A tryptophan on a β-strand, among tyrosines, leucines and a proline, marked the binding site on the target, a bacterial Thoeris anti-defense 2-like domain-containing protein. Every structure and binding effect described here was predicted by computation rather than measured.

Target sequence: MKEYIGVKLIKAEPMNLIDAEEKLQKKIKPGNEPGYLVVYQDGYMSWSPKEQFKEAYRETDGMTFGFAIEAAKQGFKIARAGWNGKGMFVVLMDALKLPAHSSQEPGAKVNDRTAKYIGEDTPLESQPYFAMWTAQGKWQPGWLASQADMLAEDWRIVS

Starting binder sequence: SEEEEEETEEQREMREEMVEELVEMADEAEESGSEEDEQAFIMMLILAIQLFGRRRVLDDLRAQ

Predicted structure:
């Protein structure tokens, strides 16, 4: 069997097994133990043992870097709590390919006015990249995570 | 169009400020002739287009 790792956005509340069995109207296993009622985005509900839940999920206000990157891939803004509320955040921008003004390809391309700035043969192209809204209230394309950022566990989704 | 009237004042101010930055970066790249300055301009332009839409950004630059 192949191994998989996943990231899902869910809602959950603490709930022991017996209470979850009553709410879900089904028997899950014998005994009682602490856990979480898990509600998926489509409304499906399940129950997870406490330690298994903590291994799989973090609150969106205290994520590791890996969870933050996955949230960014889903279109969320991410930030460190340690940025002291300066309104800073990072987003993942998709790749762009806009052909040069000289291109003969059908469709949109760099217009004649923009070509004056960048040249007739210069396309607007990028791979995906991170951009930051800085503390100075300006965008910075090409945000680079520091070692501290990558090892931090105070990442959060911001609005 | 009606969609332009629905752009928030904060969004419009941000777009206008970023276009001003782009104009300054274009002037600096032209004056210096450096590839680094040109690449900085290009990356900021790409970001602006993705944030505010190609039409709005390029029309604002055209007016410069």
């Amino acid at each position: 069997m192949k191994e998989y790792i996943g990231v899902k956005l869910i809602k959950a509340e603490p709930m022991n097994l017996i209470d979850a069995e009553e709410k879900l109207q089904k028997k899950i296993k014998p005994g009682n133990e602490p856990g979480y009622l898990v509600v998926y985005q489509d409304g499906y509900m399940s129950w997870s043992p406490k330690e298994q839940f903590k291994e799989a999920y973090r609150e969106t206000d205290g994520m590791t870097f890996g969870f933050a990157i996955e949230a960014a891939k889903q279109g969320f803004k991410i930030a460190r709590a340690g940025w002291n509320g300066k309104g800073m955040f990072v987003v993942l921008m998709d790749a762009l390919k806009l052909p040069a003004h000289s291109s003969q390809e059908p469709g949109a391309k760099v217009n004649d006015r923009t070509a004056k700035y960048i040249g007739e043969d210069t396309p607007l192209e990028s791979q995906p990249y991170f951009a930051m809204w800085t503390a100075q209230g300006k965008w910075q394309p090409g945000w680079l995570a520091s070692q501290a950022d990558m090892l931090a566990e105070d990442w959060r989704i911001v609005s | 169009s009606e969609e332009e009237e629905e752009e928030t004042e904060e969004q419009r101010e941000m777009r206008e400020e970023m276009v001003e930055e782009l104009v300054e970066m274009a002037d600096e790249a032209e004056e210096s002739g450096s590839e680094e300055d040109e690449q900085a301009f290009i990356m900021m332009l790409i970001l602006a287009i993705q944030l505010f839409g190609r039409r709005r950004v390029l029309d604002d630059l055209r007016a410069q």

The binder was a three-helix protein of 64 residues, so all higher residue numbers belong to the target. Its second helix lay across the largely hydrophobic site, and the other two added flanking contacts. This design served as the initial running best.

The first mutant combined Phe41Ile and Ile42Ala in the second helix. Phe41 had rested against the target's Tyr117 and Ile118, and Ile42 against Ile118. The predicted effect was strongly negative, and no reliable complex emerged. Both substitutions removed hydrophobic surface, a plausible cause, although their contributions could not be separated.

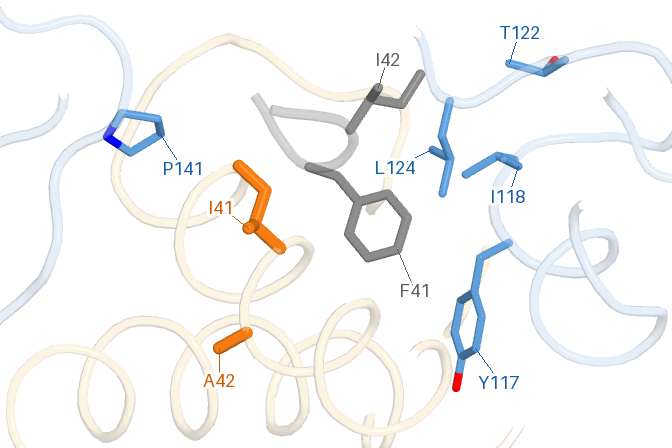
Phe41Ile and Ile42Ala near Tyr117 and Ile118, with old side chains in gray, new ones in orange and target residues in blue. Throughout, dashed lines are the polar contacts of just the one model drawn; some don't hold up in repeat predictions, and the text doesn't count them.

Glu38Asp and Ile46Met came next, in the same helix. Glu38 had only grazed Ile118, whereas Ile46 had nestled among Leu96, Leu124, Ser126 and Tyr129. The pair was predicted to impair binding, and the binder's placement became uncertain. Flexible methionine may have filled that hollow less well than branched isoleucine, though aspartate, a poor helix former, could also have contributed.

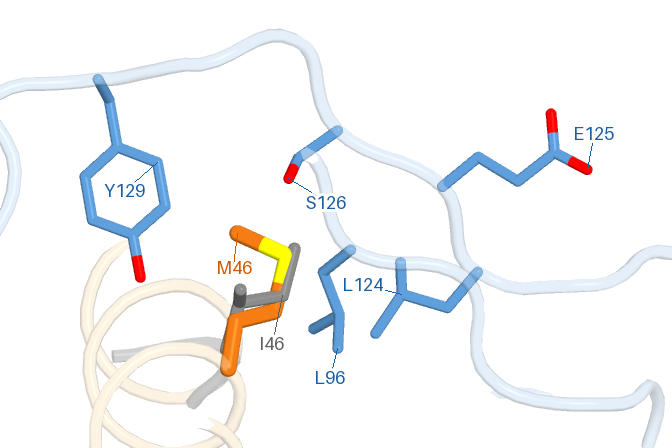
Ile46Met among the target's Leu96, Leu124, Ser126 and Tyr129.

Another mutant joined Glu38Ala, beside Ile118, with Gln50His farther along the helix. Gln50 had lain against Met93 and hydrogen-bonded to Tyr129 and the backbone of Asp94. The predicted effect was positive, and this mutant became the running best. His50 kept those interactions and added packing against Leu96 and Tyr129, while Ala38 met Tyr117. In the first helix, Ala26 shifted from Tyr117 to Arg113, with which Asp27 and Glu30 formed salt bridges. Phe41, meanwhile, left Tyr117 and Ile118. The histidine ring probably suited a pocket with both polar and nonpolar partners, but the gain could not be assigned to either substitution alone.

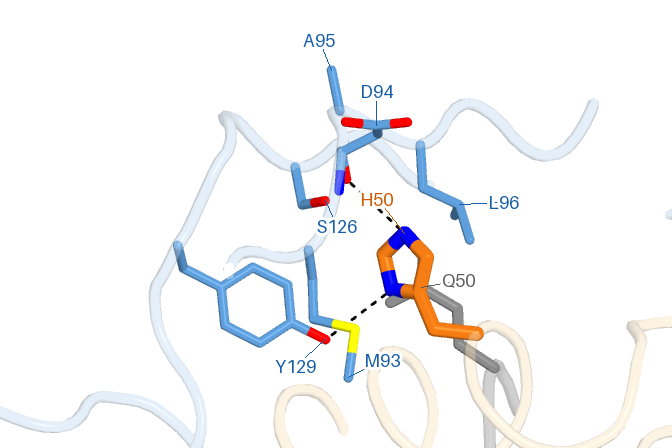
Gln50His beside the target's Met93, Asp94, Leu96 and Tyr129.

His50Trp then replaced the ring that engaged Met93, Asp94, Leu96 and Tyr129. It was predicted to impair binding severely, leaving no dependable model of the complex. A pocket that accepted glutamine and histidine was probably too tight for an indole, which would also struggle to reproduce their hydrogen bonds.

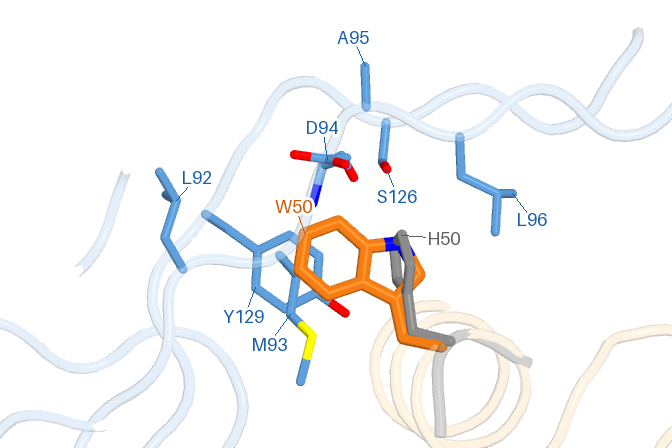
His50Trp with the target's Met93, Asp94, Leu96 and Tyr129.

Ile42Trp altered a second-helix residue that now brushed Thr114, Tyr117, Ile118 and Leu124. The predicted effect was large and negative, and the binder could not be placed with confidence. Light contact need not imply spare room, and these neighbors may have hemmed in the larger side chain.

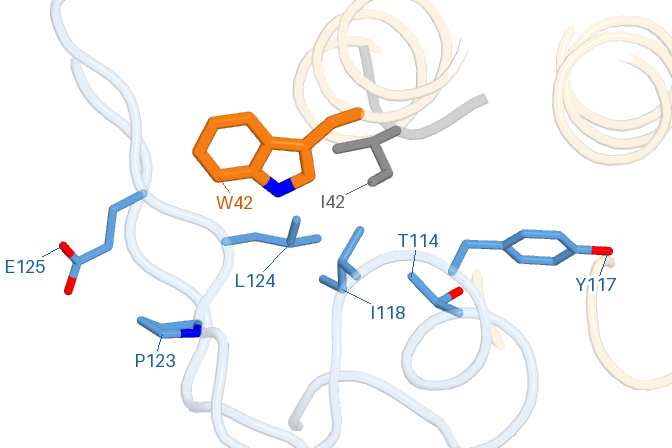
Ile42Trp near the target's Thr114, Tyr117, Ile118 and Leu124.

Leu51Pro was paired with Leu61Met. Leu51, in the second helix, had leaned on Trp139, while Leu61, in the third, had scarcely reached Asn111. Together they were predicted to impair binding greatly, with no clear bound arrangement. Proline was the likelier cause, since it lacks the amide hydrogen used in a helix and offers less surface to tryptophan, but it was not tested alone.

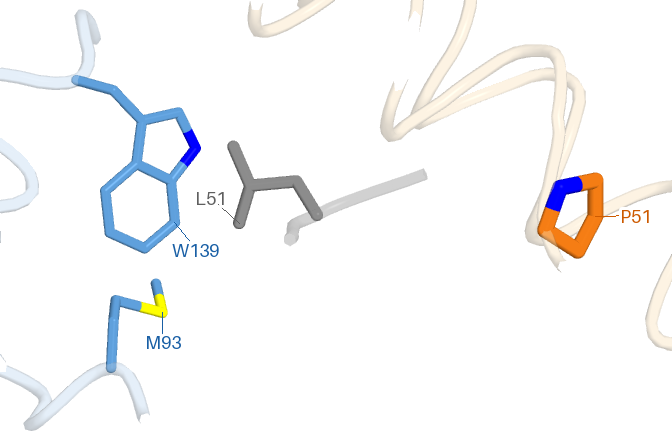
Leu51Pro beside the target's Met93 and Trp139.

In the first helix, Ala26Glu changed a residue lying against Arg113. Its predicted effect was sharply negative, and no trustworthy complex was obtained. Although glutamate can pair with arginine, this position probably had room only for a small side chain. The added charge may also have been unwelcome beside the binder's Asp27 and Glu30.

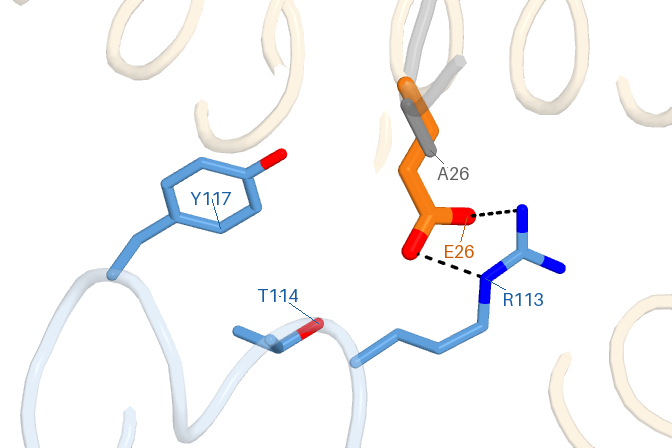
Ala26Glu near the target's Arg113, Thr114 and Tyr117.

Leu45Pro fell in the middle of the second helix, where leucine had contacted Thr114. The substitution was predicted to impair binding heavily, and the binder's position was left unresolved. Proline probably distorted the helix that carried most of the interface.

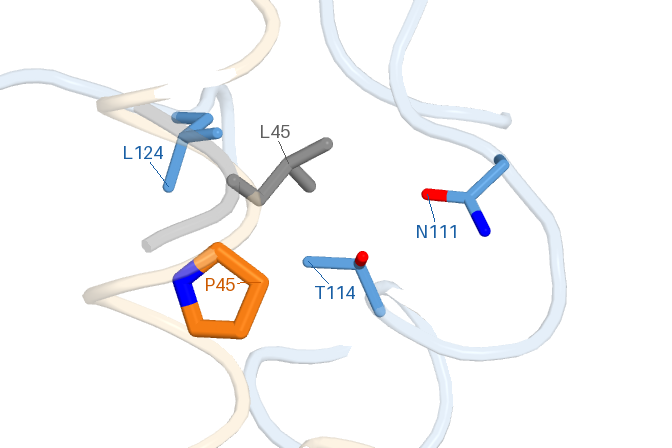
Leu45Pro with the target's Asn111, Thr114 and Leu124.

In the third helix, Leu58Thr replaced a side chain resting on Leu98 and Asn111. The predicted effect was strongly negative, with no reliable contacts to inspect. Threonine is shorter, more polar and less suited to helices, so it may have failed to maintain the nonpolar contact with Leu98.

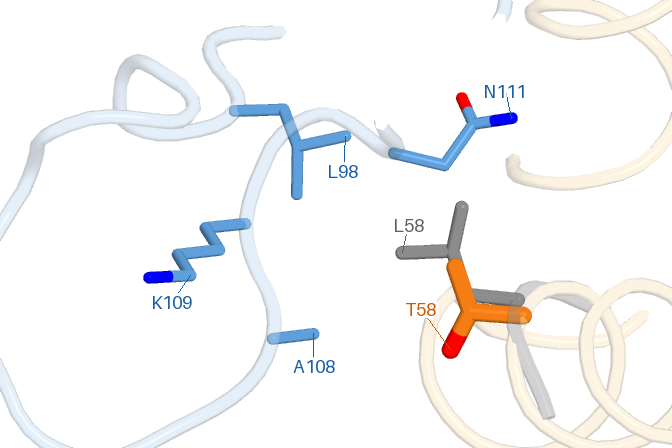
Leu58Thr near the target's Leu98, Ala108 and Asn111.

The next mutant carried Ala29Gly and Leu47Phe. Ala29, in the first helix, had skimmed Tyr117, while Leu47, in the second, had sat among Met93, Tyr129, Trp139 and Pro141. This combination was predicted to impair binding severely and gave no convincing complex. Phenylalanine may have overfilled the pocket, glycine may have loosened its helix, or both.

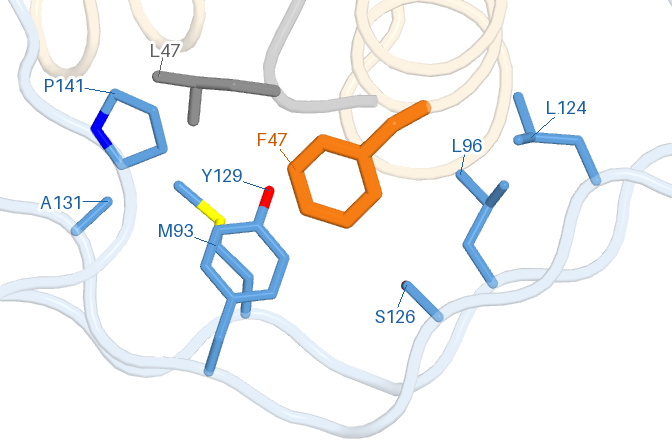
Leu47Phe among the target's Met93, Tyr129, Ala131 and Pro141.

Glu4Asp and Gln64His lay in the binder's terminal loops, where neither original residue had touched the target consistently. The predicted effect was positive, and both entered the running best. The new residues made no lasting target contact either, so the contacts did not explain the gain.

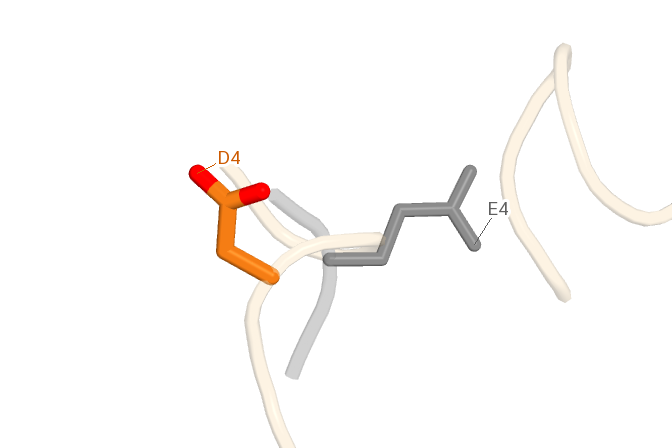
Glu4Asp, with no target residue close enough to be shown.

Phe41Tyr added a hydroxyl group to a second-helix ring that by now rested on Thr114. It was predicted to improve binding greatly, and the mutant became the running best. Tyr41 preserved the packing and formed hydrogen bonds to Asn111 and Thr114. The likely advantage was that the hydroxyl reached polar partners without sacrificing the fit of the ring.

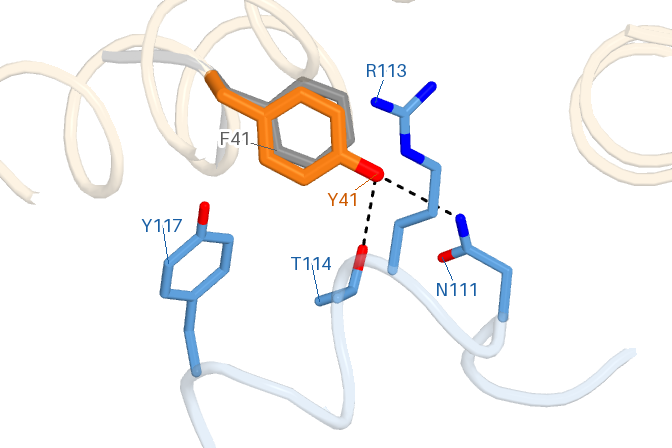
Phe41Tyr beside the target's Asn111, Arg113, Thr114 and Tyr117.

Val23Ser and Leu58Glu changed the first and third helices together. Val23 had grazed Arg113, and Leu58 had lain against Leu98, Ala108 and Asn111. The predicted effect was large and negative. Ser23 still grazed Arg113, but Glu58 retained only Asn111, and Tyr41 lost its hydrogen bond to that residue. New packing of Ala29 on Tyr117 and Ile46 on Leu96 did not compensate. As with threonine, a polar residue seemed ill suited to position 58, although serine may have shared the blame.

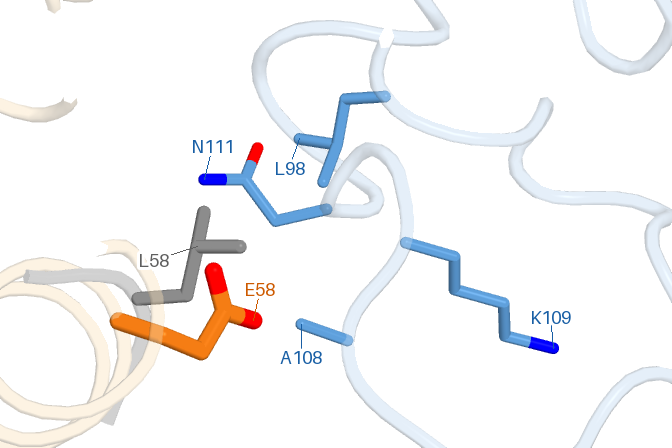
Leu58Glu near the target's Leu98, Ala108 and Asn111.

Tyr41Ser was combined with Met44Val in the second helix. Tyr41 had packed against Thr114 and hydrogen-bonded to it and to Asn111, while Met44 had covered Pro141. The mutant was predicted to impair binding severely, and its placement was unreliable. Serine kept a hydroxyl but probably lacked the reach of tyrosine, and valine may likewise have fallen short of Pro141.

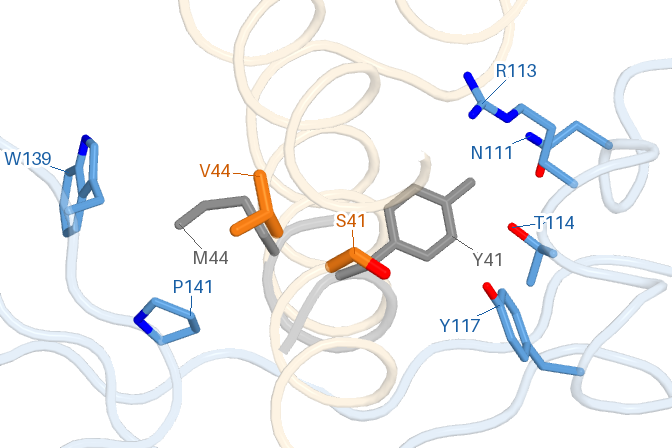
Tyr41Ser and Met44Val with the target's Asn111, Thr114 and Pro141.

Ala26Gly removed the first-helix methyl group that touched Arg113. The predicted effect was roughly neutral, and the running best kept alanine. Gly26 only brushed Arg113 and Tyr117. Val23 gained a backbone hydrogen bond to Arg113, and Tyr41 packed against that arginine but lost its hydrogen bond to Thr114, while Leu45 parted from Thr114 and Leu124. These changes may have balanced out, consistent with a position that mainly needed to stay small.

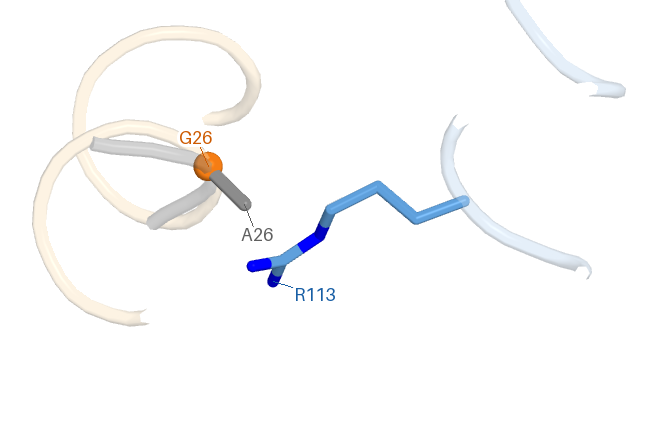
Ala26Gly beside the target's Arg113.

Asp27Tyr and Ala38Gly altered the first and second helices, where Asp27 had formed a salt bridge with Arg113 and Ala38 had met Tyr117. Their predicted effect was strongly negative. Tyr27 found no steady partner, Gly38 hardly reached Tyr117, and Glu30 also lost its salt bridge to Arg113. Lost charge pairing and weaker packing were both plausible causes.

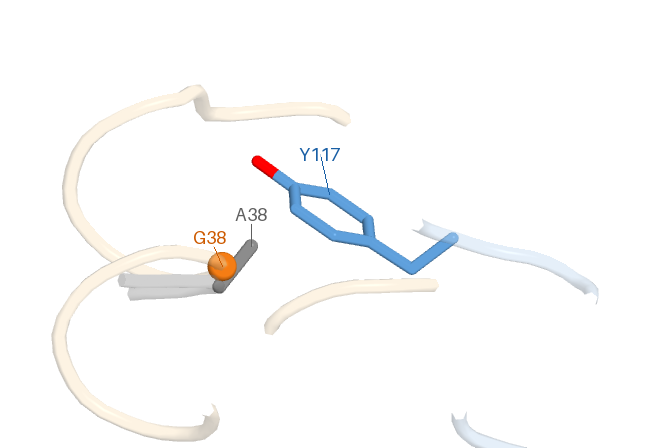
Ala38Gly beside the target's Tyr117.

The best design overall carried Glu4Asp, Glu38Ala, Phe41Tyr, Gln50His and Gln64His, which together were predicted to improve binding greatly over the start and gave a confidently modelled interface.

Final binder sequence: SEEDEEETEEQREMREEMVEELVEMADEAEESGSEEDAQAYIMMLILAIHLFGRRRVLDDLRAH

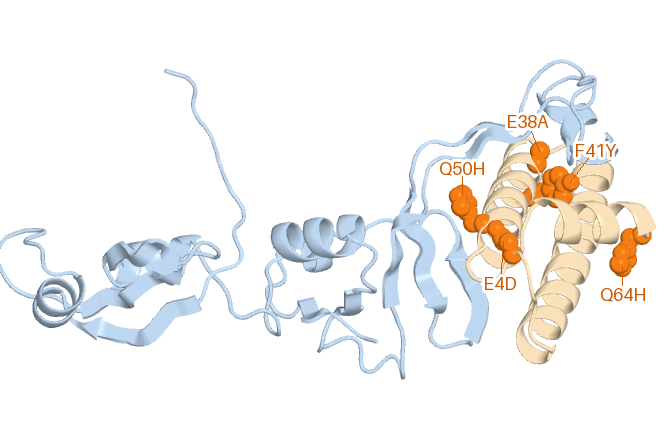
The final complex, with the target in pale blue, the binder in pale orange and the side chains that differ from the start as orange spheres.

Against this target, the predictions favored an unbroken second helix bearing medium-sized hydrophobic side chains: Met43 and Met44 on Pro141, Leu45 and Ile46 around Leu124, Ile49 on Leu96, and Leu47 and Leu51 on Trp139. They also favored rings able both to pack and to hydrogen-bond, with Tyr41 facing Asn111 and Thr114, and His50 facing Tyr129 and the Asp94 backbone. On the flanks, the preferred design set Met14 and Met18 against Trp133 and Trp139, acidic Asp27 and Glu30 beside Arg113, compact Ala38 against Tyr117, and Arg54 and nonpolar Leu58 against Leu98, while position 26 stayed small. The predictions disfavored proline within the second helix, tryptophan at 42 or 50, glutamate at 26 and polar replacements at 58. Less conclusively, because the substitutions came in pairs, they also argued against losing the ring at 41 or the charge at 27, or enlarging Leu47.